# Mutating a minibinder against an Actinomycetes DsbA family protein

Target, a DsbA family protein from Actinomycetes: MVEFLDFECEACGAAYPAVEQLREEYAGQITYVVRYFPIPSHPNAELAAWTAQAAAEQGKFEAMYQMLFENQAEWGHRKQPQRDMFLGYARQIGLDLEQFREDWDSAATKDRVRRDQADGQALGVQGTPTFFLNGEMIAPQSLDDLRTAVESALARP

Starting minibinder: QERIRIALNFIFYIKAAENLIKRAEEDGDDEEEIEKMKEALRILKELQAEARAAGGSLPVEVEVSKSDLALILRFVQ

A model of the two together, with the target as the first chain:
């Protein structure tokens, strides 16, 4: 299951608990992949994406992904860059802060986020969250529909 | 009103609007802004019902004004 998401997006924050429950229930049966899709009007969405990718470079993507969504109300939609708060999250999950700062500002990190965003646009992503299951965009009509879609895909030969 | 094709997942946008309204009421935010949030929620529920009637596949054709679309995206995106 692929999710194109924006860490600052309120709808992504609303989806996060259901996604975490599905990941726990189907652990070892599904691959969950995050693709970045920062929305230009969000003041910290791109910085948050860079933050998550820098953590990924140290094998801590999941920990940072959870930190960003669980604290979304504290940092989201603030006009000022939230670098200090995101650095605090990096410290809390035990990252090497010197390496984190290097990766955080690196061209490779920025290019990865831009590539994901461009790929989403080419696939018809118009907003976040957008889910793909086995290469097909899905349209759950309830949180339970997301579960049903996963179960149906697992039942296919 | 216009018929447009959109690839938005209304269930998460509805949940986001509900969470936003609850937080705004608990925090004592501006009542005019809360009323705009509630209007966005009403529009989202109408669009969800229209999308369900159309079979629920994305992208979906719905009837919505450009100003109503901008209002809902302002709060829940």
């Amino acid at each position: 299951m692929v999710e194109f998401l924006d860490f600052e997006c309120e709808a992504c924050g609303a989806a996060y608990p259901a996604v975490e429950q599905l990941r726990e229930e189907y652990a070892g049966q599904i691959t969950y992949v995050v693709r970045y899709f920062p929305i230009p009007s969000h003041p910290n969405a791109e910085l948050a994406a860079w933050t998550a990718q820098a953590a990924a470079e140290q094998g801590k993507f999941e920990a940072m992904y959870q930190m960003l969504f669980e604290n979304q109300a504290e940092w989201g939609h603030r006009k000022q860059p939230q670098r200090d708060m995101f650095l605090g999250y990096a410290r809390q999950i035990g990252l090497d802060l010197e390496q984190f700062r290097e990766d955080w500002d690196s061209a490779a990190t920025k290019d990865r986020v831009r590539r994901d965003q461009a790929d989403g646009q080419a696939l018809g992503v118009q907003g976040t969250p957008t889910f793909f299951l086995n290469g097909e965009m899905i349209a759950p009509q309830s949180l339970d529909d997301l579960r049903t879609a996963v179960e149906s895909a697992l039942a296919r030969p | 009103q216009e018929r447009i094709r959109i690839a938005l997942n209304f269930i998460f946008y509805i949940k986001a609007a509900e969470n936003l309204i609850k937080r705004a009421e608990e925090d004592g935010d501006d009542e005019e802004e809360i009323e705009k949030m509630k209007e966005a929620l009403r529009i989202l529920k109408e669009l969800q019902a229209e999308a369900r009637a159309a079979g629920g596949s994305l992208p979906v054709e719905v009837e919505v004004s450009k100003s109503d679309l901008a209002l809902i995206l302002r709060f829940v995106q």

All structures and mutation effects were computed, not measured by experiment.

## Lys15 to Asn, Arg23 to Lys, Gln77 to Ile

This variant's affinity was estimated to be far lower than that of the starting sequence, which remained the working design. The binder's Lys15 had rested on target Ala14, Arg23 had formed a salt bridge with target Glu10, and Gln77 had met target Ile39 and His42. The variant could not be placed reliably, leaving the cause unclear.

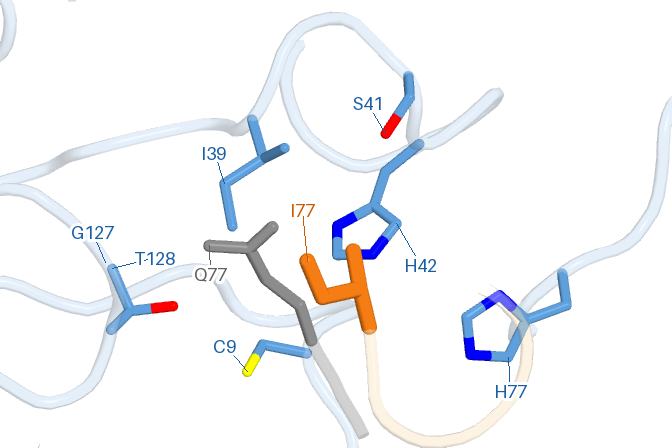
Gln77 to Ile near target Ile39 and His42, with the old side chain gray, the new one orange and target residues blue. Each close-up shows one of several predicted models, with close polar atoms joined by dashes; a bond that most other predictions lack is treated as absent in the text.

## Leu8 to Ala

This variant was predicted to be a stronger binder and became the working design. The loop leucine had lain against target Gly127; with alanine, the backbone at binder positions 8 and 10 hydrogen-bonded to target Gln141. The smaller side chain may have let the loop resettle, although hydrogen bonds to target Gln126 and Thr128 were lost.

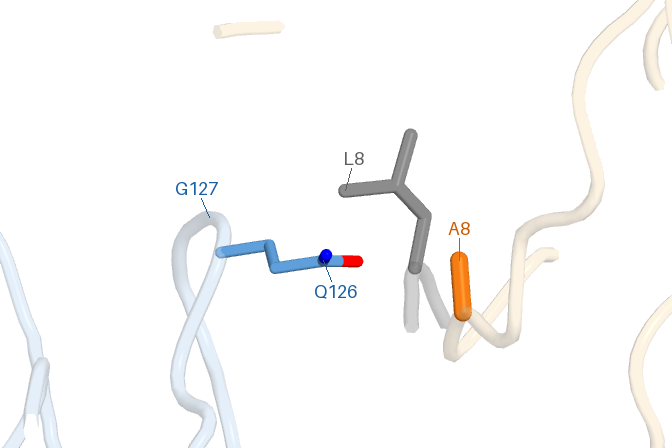
Leu8 to Ala beside target Gln126 and Gly127.

## Ile4 to Val, Asn9 to Ser, Gln48 to Arg

With these mutations, the target was predicted to be held far more tightly, and all were carried forward. Ser9 hydrogen-bonded to the target backbone at Pro140, whereas asparagine had bonded at Pro129. Arg48 kept glutamine's contacts with target Gln141, and position 4 had no steady contact either way. Serine made the most visible difference, but its contribution was not isolated.

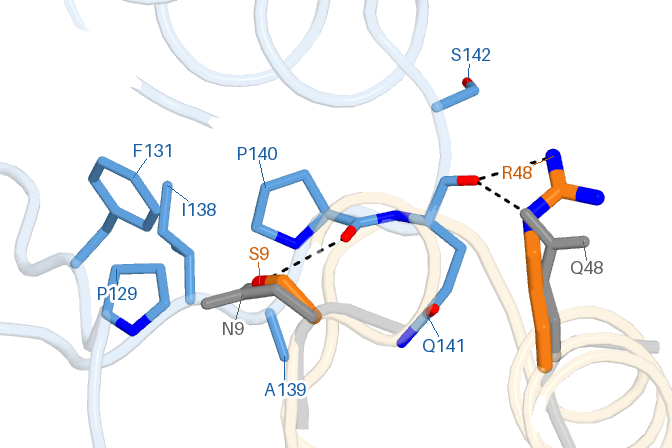
Asn9 to Ser and Gln48 to Arg with target Pro129, Pro140 and Gln141.

## Ala8 to Val, Phe10 to Leu, Arg23 to Val

Swapping these in gave a weaker predicted binder, so they were dropped. Positions 8 and 10 lost their backbone hydrogen bonds to target Gln141, with Leu10 bonding to target Pro140 instead. Uncharged Val23 could not replace the salt bridge to target Glu10. Either loss could have mattered.

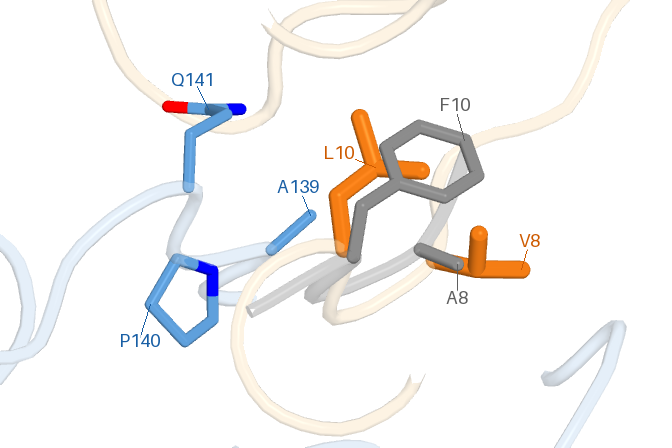
Phe10 to Leu and Ala8 to Val beside target Ala139, Pro140 and Gln141.

## Lys15 to Thr, Arg23 to Met, Leu58 to Tyr

This combination was predicted to weaken binding and was not kept. Thr15 still touched target Ala14, and Tyr58, like leucine, only grazed target Ala139. Met23 gave up the salt bridge to target Glu10, a plausible but unproven cause.

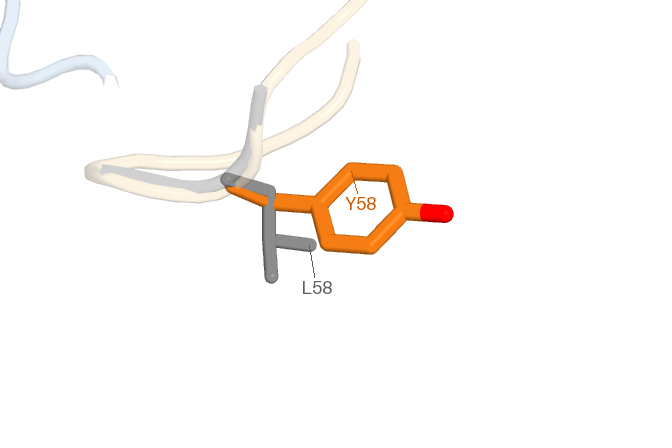
Leu58 to Tyr, with no target residue close enough to draw.

## Ser9 to Tyr, Phe12 to Tyr, Ser57 to Arg

Predicted binding went down sharply, and the working design stood. Tyr9 spread across target Pro129 to Phe131 but lost serine's hydrogen bond to target Pro140. Tyr12 lost contact with target Ala18 and Phe131, perhaps because its hydroxyl suited that nonpolar patch poorly. Arg57 lost the backbone hydrogen bond to target Ala139.

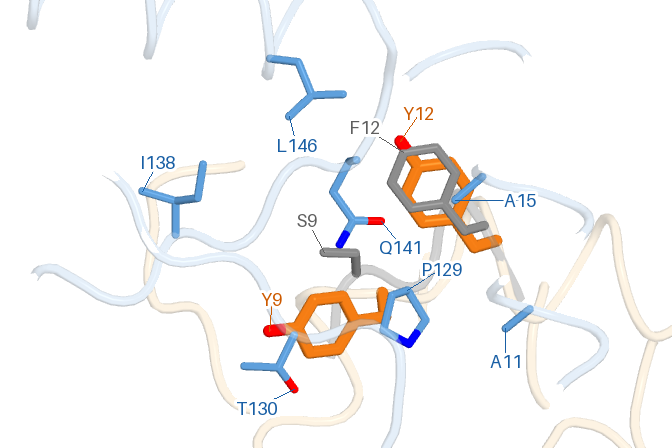
Ser9 to Tyr and Phe12 to Tyr with target Ala11, Ala15, Pro129 and Thr130.

## Ala16 to Val

This variant's affinity was estimated to be far below the working design's, and it was discarded. Like alanine, valine sat against target Glu10 and Ala11, but the binder lost Arg23's salt bridge to the former and Val76's backbone hydrogen bond to the latter. The branched side chain probably needed more room than the first helix had here.

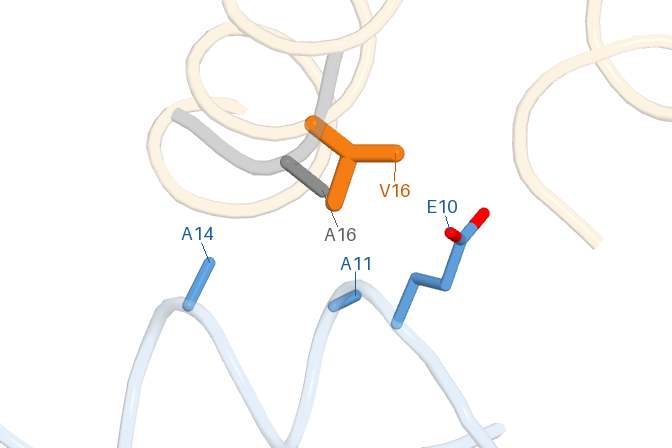
Ala16 to Val against target Glu10, Ala11 and Ala14.

## Ile6 to Tyr, Ala7 to Arg, Asn19 to Arg

This variant was modelled as a stronger binder and became the working design. Asn19 had only brushed target Ala14. Arginine, long and positively charged, lay across target Gly13 and Ala14, hydrogen-bonded to the target's backbone and Gln72, and took over the salt bridge to target Glu10 from binder Arg23.

Positions 6 and 7 had lacked steady contacts. Now Tyr6 leaned on target Gln126, while Arg7 hydrogen-bonded to target Gly124 and Gln126 and touched Met137. Any of the three mutations could have contributed.

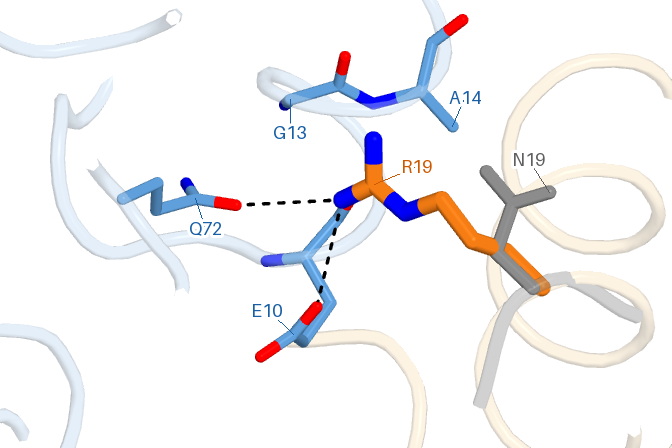
Asn19 to Arg among target Glu10, Gly13, Ala14 and Gln72.

## Phe12 to Ile

With isoleucine here, the target was predicted to be held about as tightly, and Phe12 stayed. Ile12 kept contact with target Ala15, Pro129 and Phe131, trading Leu143 for Ala11. This patch apparently accepted hydrophobic bulk without needing an aromatic ring.

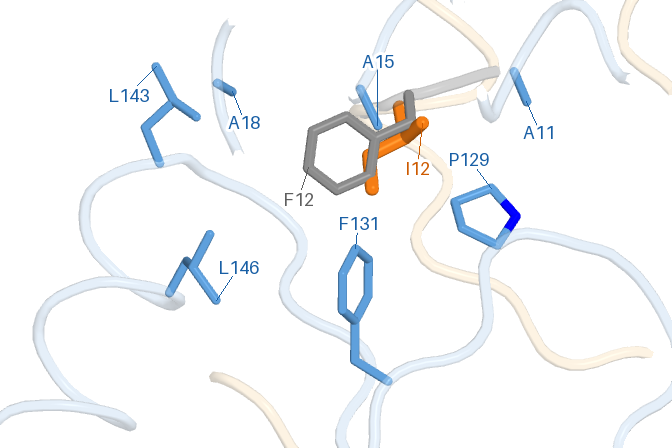
Phe12 to Ile among target Ala11, Ala15, Pro129, Phe131 and Leu143.

## Arg48 to Tyr

Swapping in tyrosine left predicted binding much like the working design's, so Arg48 remained. From the second helix, Tyr48 still pressed against target Gln141 but no longer hydrogen-bonded to its backbone. That bond was either dispensable or offset by a new one from binder Ile11 to the same residue.

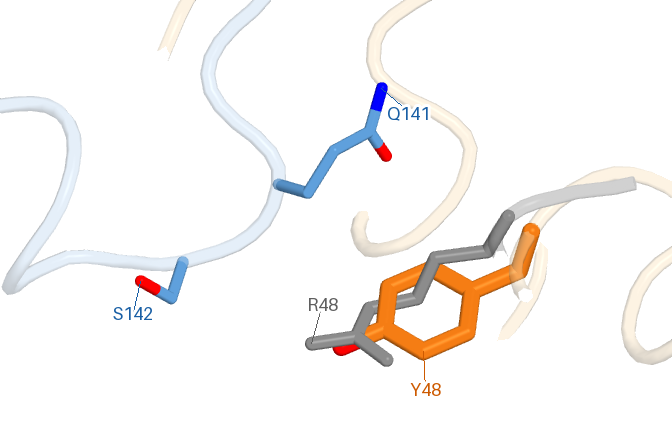
Arg48 to Tyr beside target Gln141 and Ser142.

## Ser9 to Phe, Phe10 to Thr, Gln77 to Ser

These mutations were predicted to weaken binding greatly and were set aside. Phe9 lacked the hydroxyl for serine's hydrogen bond to target Pro140, and the neighbouring backbone bonds rearranged. At the binder's C-terminus, the shorter Ser77 kept its backbone bond to target His42 but lost Glu10, Ile39 and Thr128. The damage could have come from either region.

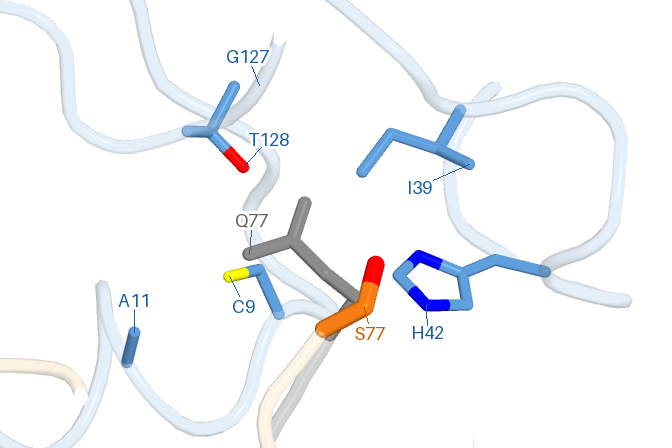
Gln77 to Ser near target Ile39, His42 and Thr128.

## Arg23 to Gln

Predicted binding stayed about level, and Arg23 was retained. It had only skimmed target Glu10 and Ala73, and glutamine made no steady contact. With binder Arg19 now supplying the salt bridge, the charge at position 23 seemed redundant.

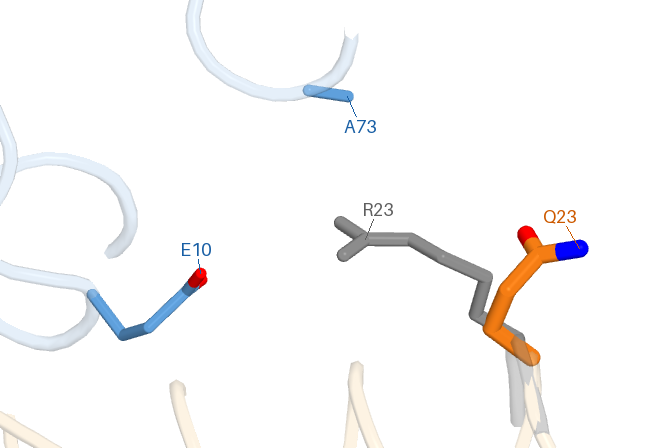
Arg23 to Gln near target Glu10 and Ala73.

## Tyr13 to Val, Arg48 to His, Ala51 to Lys

This variant's estimated affinity was far lower than the working design's, and it was dropped. Tyr13 had rested on target Ala11, and Arg48 and Ala51 on target Gln141. No reliable complex emerged for the variant, so its contacts could not explain the loss.

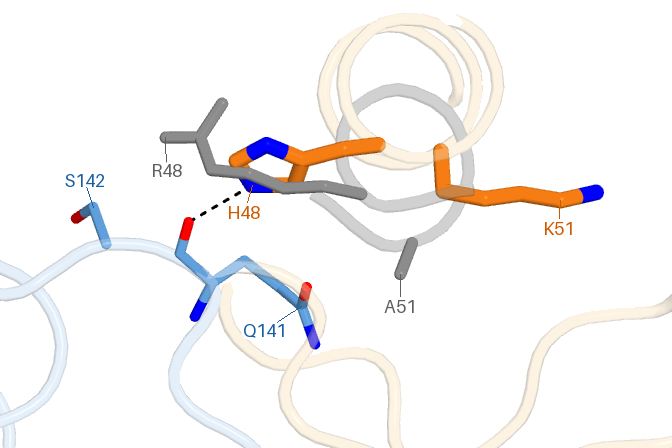
Arg48 to His and Ala51 to Lys beside target Gln141 and Ser142.

## Ala16 to Tyr

This variant was computed to be a far weaker binder, so alanine stayed. Tyr16 touched target Glu10 but no longer Ala11, while binder Phe12 came away from target Pro129 and Leu143. As with valine, extra bulk here appeared to disturb how the helix sat.

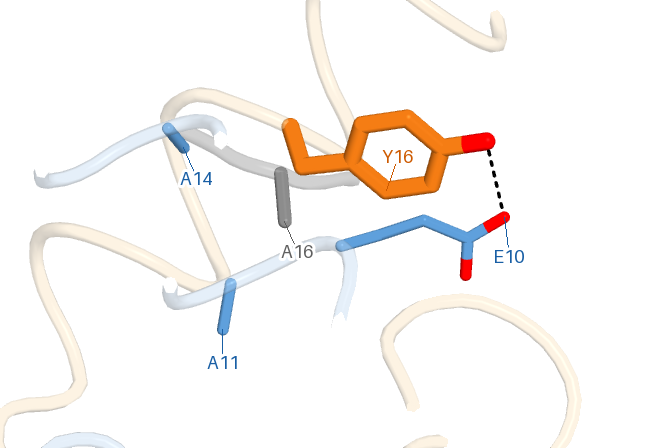
Ala16 to Tyr near target Glu10, Ala11 and Ala14.

## Ala8 to Lys, Leu58 to Trp, Gln77 to Tyr

With these mutations, the target was predicted to be held far more weakly, and none was kept. Lys8 preserved the backbone bond to target Gln141, and Trp58 remained peripheral. Tyr77 still touched target Ile39 but lost the hydrogen bonds to Glu10, His42 and Thr128, making it the likeliest cause, although binder Tyr6 and Arg7 also let go of target Gln126.

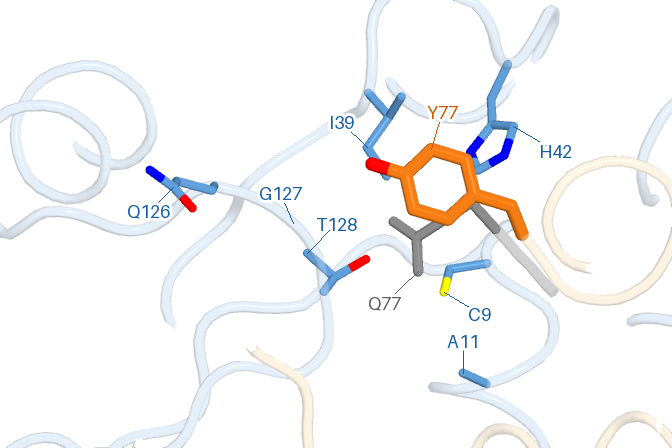
Gln77 to Tyr near target Ile39, His42 and Thr128.

## Ala51 to Asp

Swapping in aspartate gave a weaker predicted binder, and Ala51 remained. Asp51 kept alanine's contact with target Gln141 and even added a hydrogen bond, while binder Phe12 traded target Leu143 for Ala18. The contacts did not clearly explain the decline; partly burying a charge may have been costly.

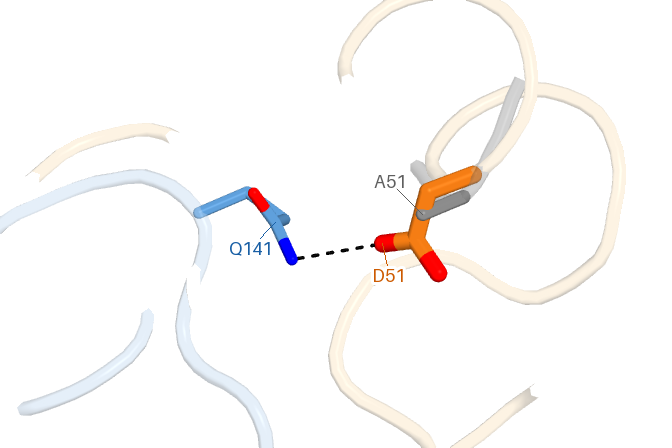
Ala51 to Asp beside target Gln141.

## The final design and what the target favored

The best design carried Ile4 to Val, Ile6 to Tyr, Ala7 to Arg, Leu8 to Ala, Asn9 to Ser, Asn19 to Arg and Gln48 to Arg. It was predicted to bind far better than the start, with a confidently modelled interface.

Final sequence: QERVRYRASFIFYIKAAERLIKRAEEDGDDEEEIEKMKEALRILKELRAEARAAGGSLPVEVEVSKSDLALILRFVQ

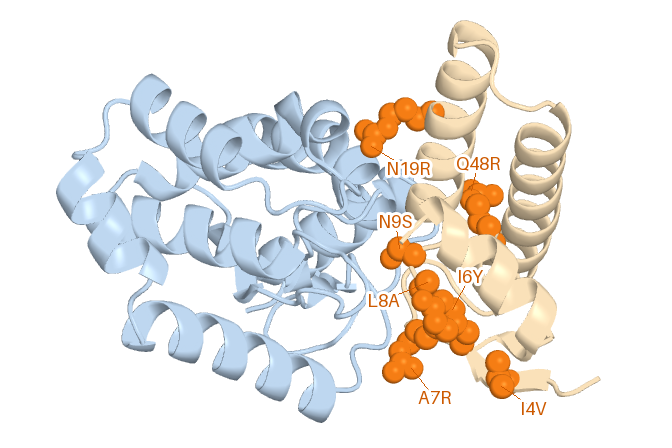
The final complex, with the target pale blue, the binder pale orange and side chains that differ from the start as orange spheres.

The predictions favored small residues at binder positions 8 and 9, hydrogen-bonding to target Pro140 and Gln141, and a hydrophobic Phe or Ile at position 12 against target Ala15, Pro129 and Phe131. They also favored Tyr6, Arg7 and Arg19 as a group, reaching target Gln126 and pairing with Glu10. With those present, position 23 tolerated glutamine and position 48 tyrosine.

Most clearly, the predictions argued against enlarging binder Ala16, close against target Glu10 and Ala11, and they also disfavored aspartate at position 51. They supported keeping Gln77 with its hydrogen bonds and avoiding aromatic residues at position 9, though that evidence came only from combined mutations.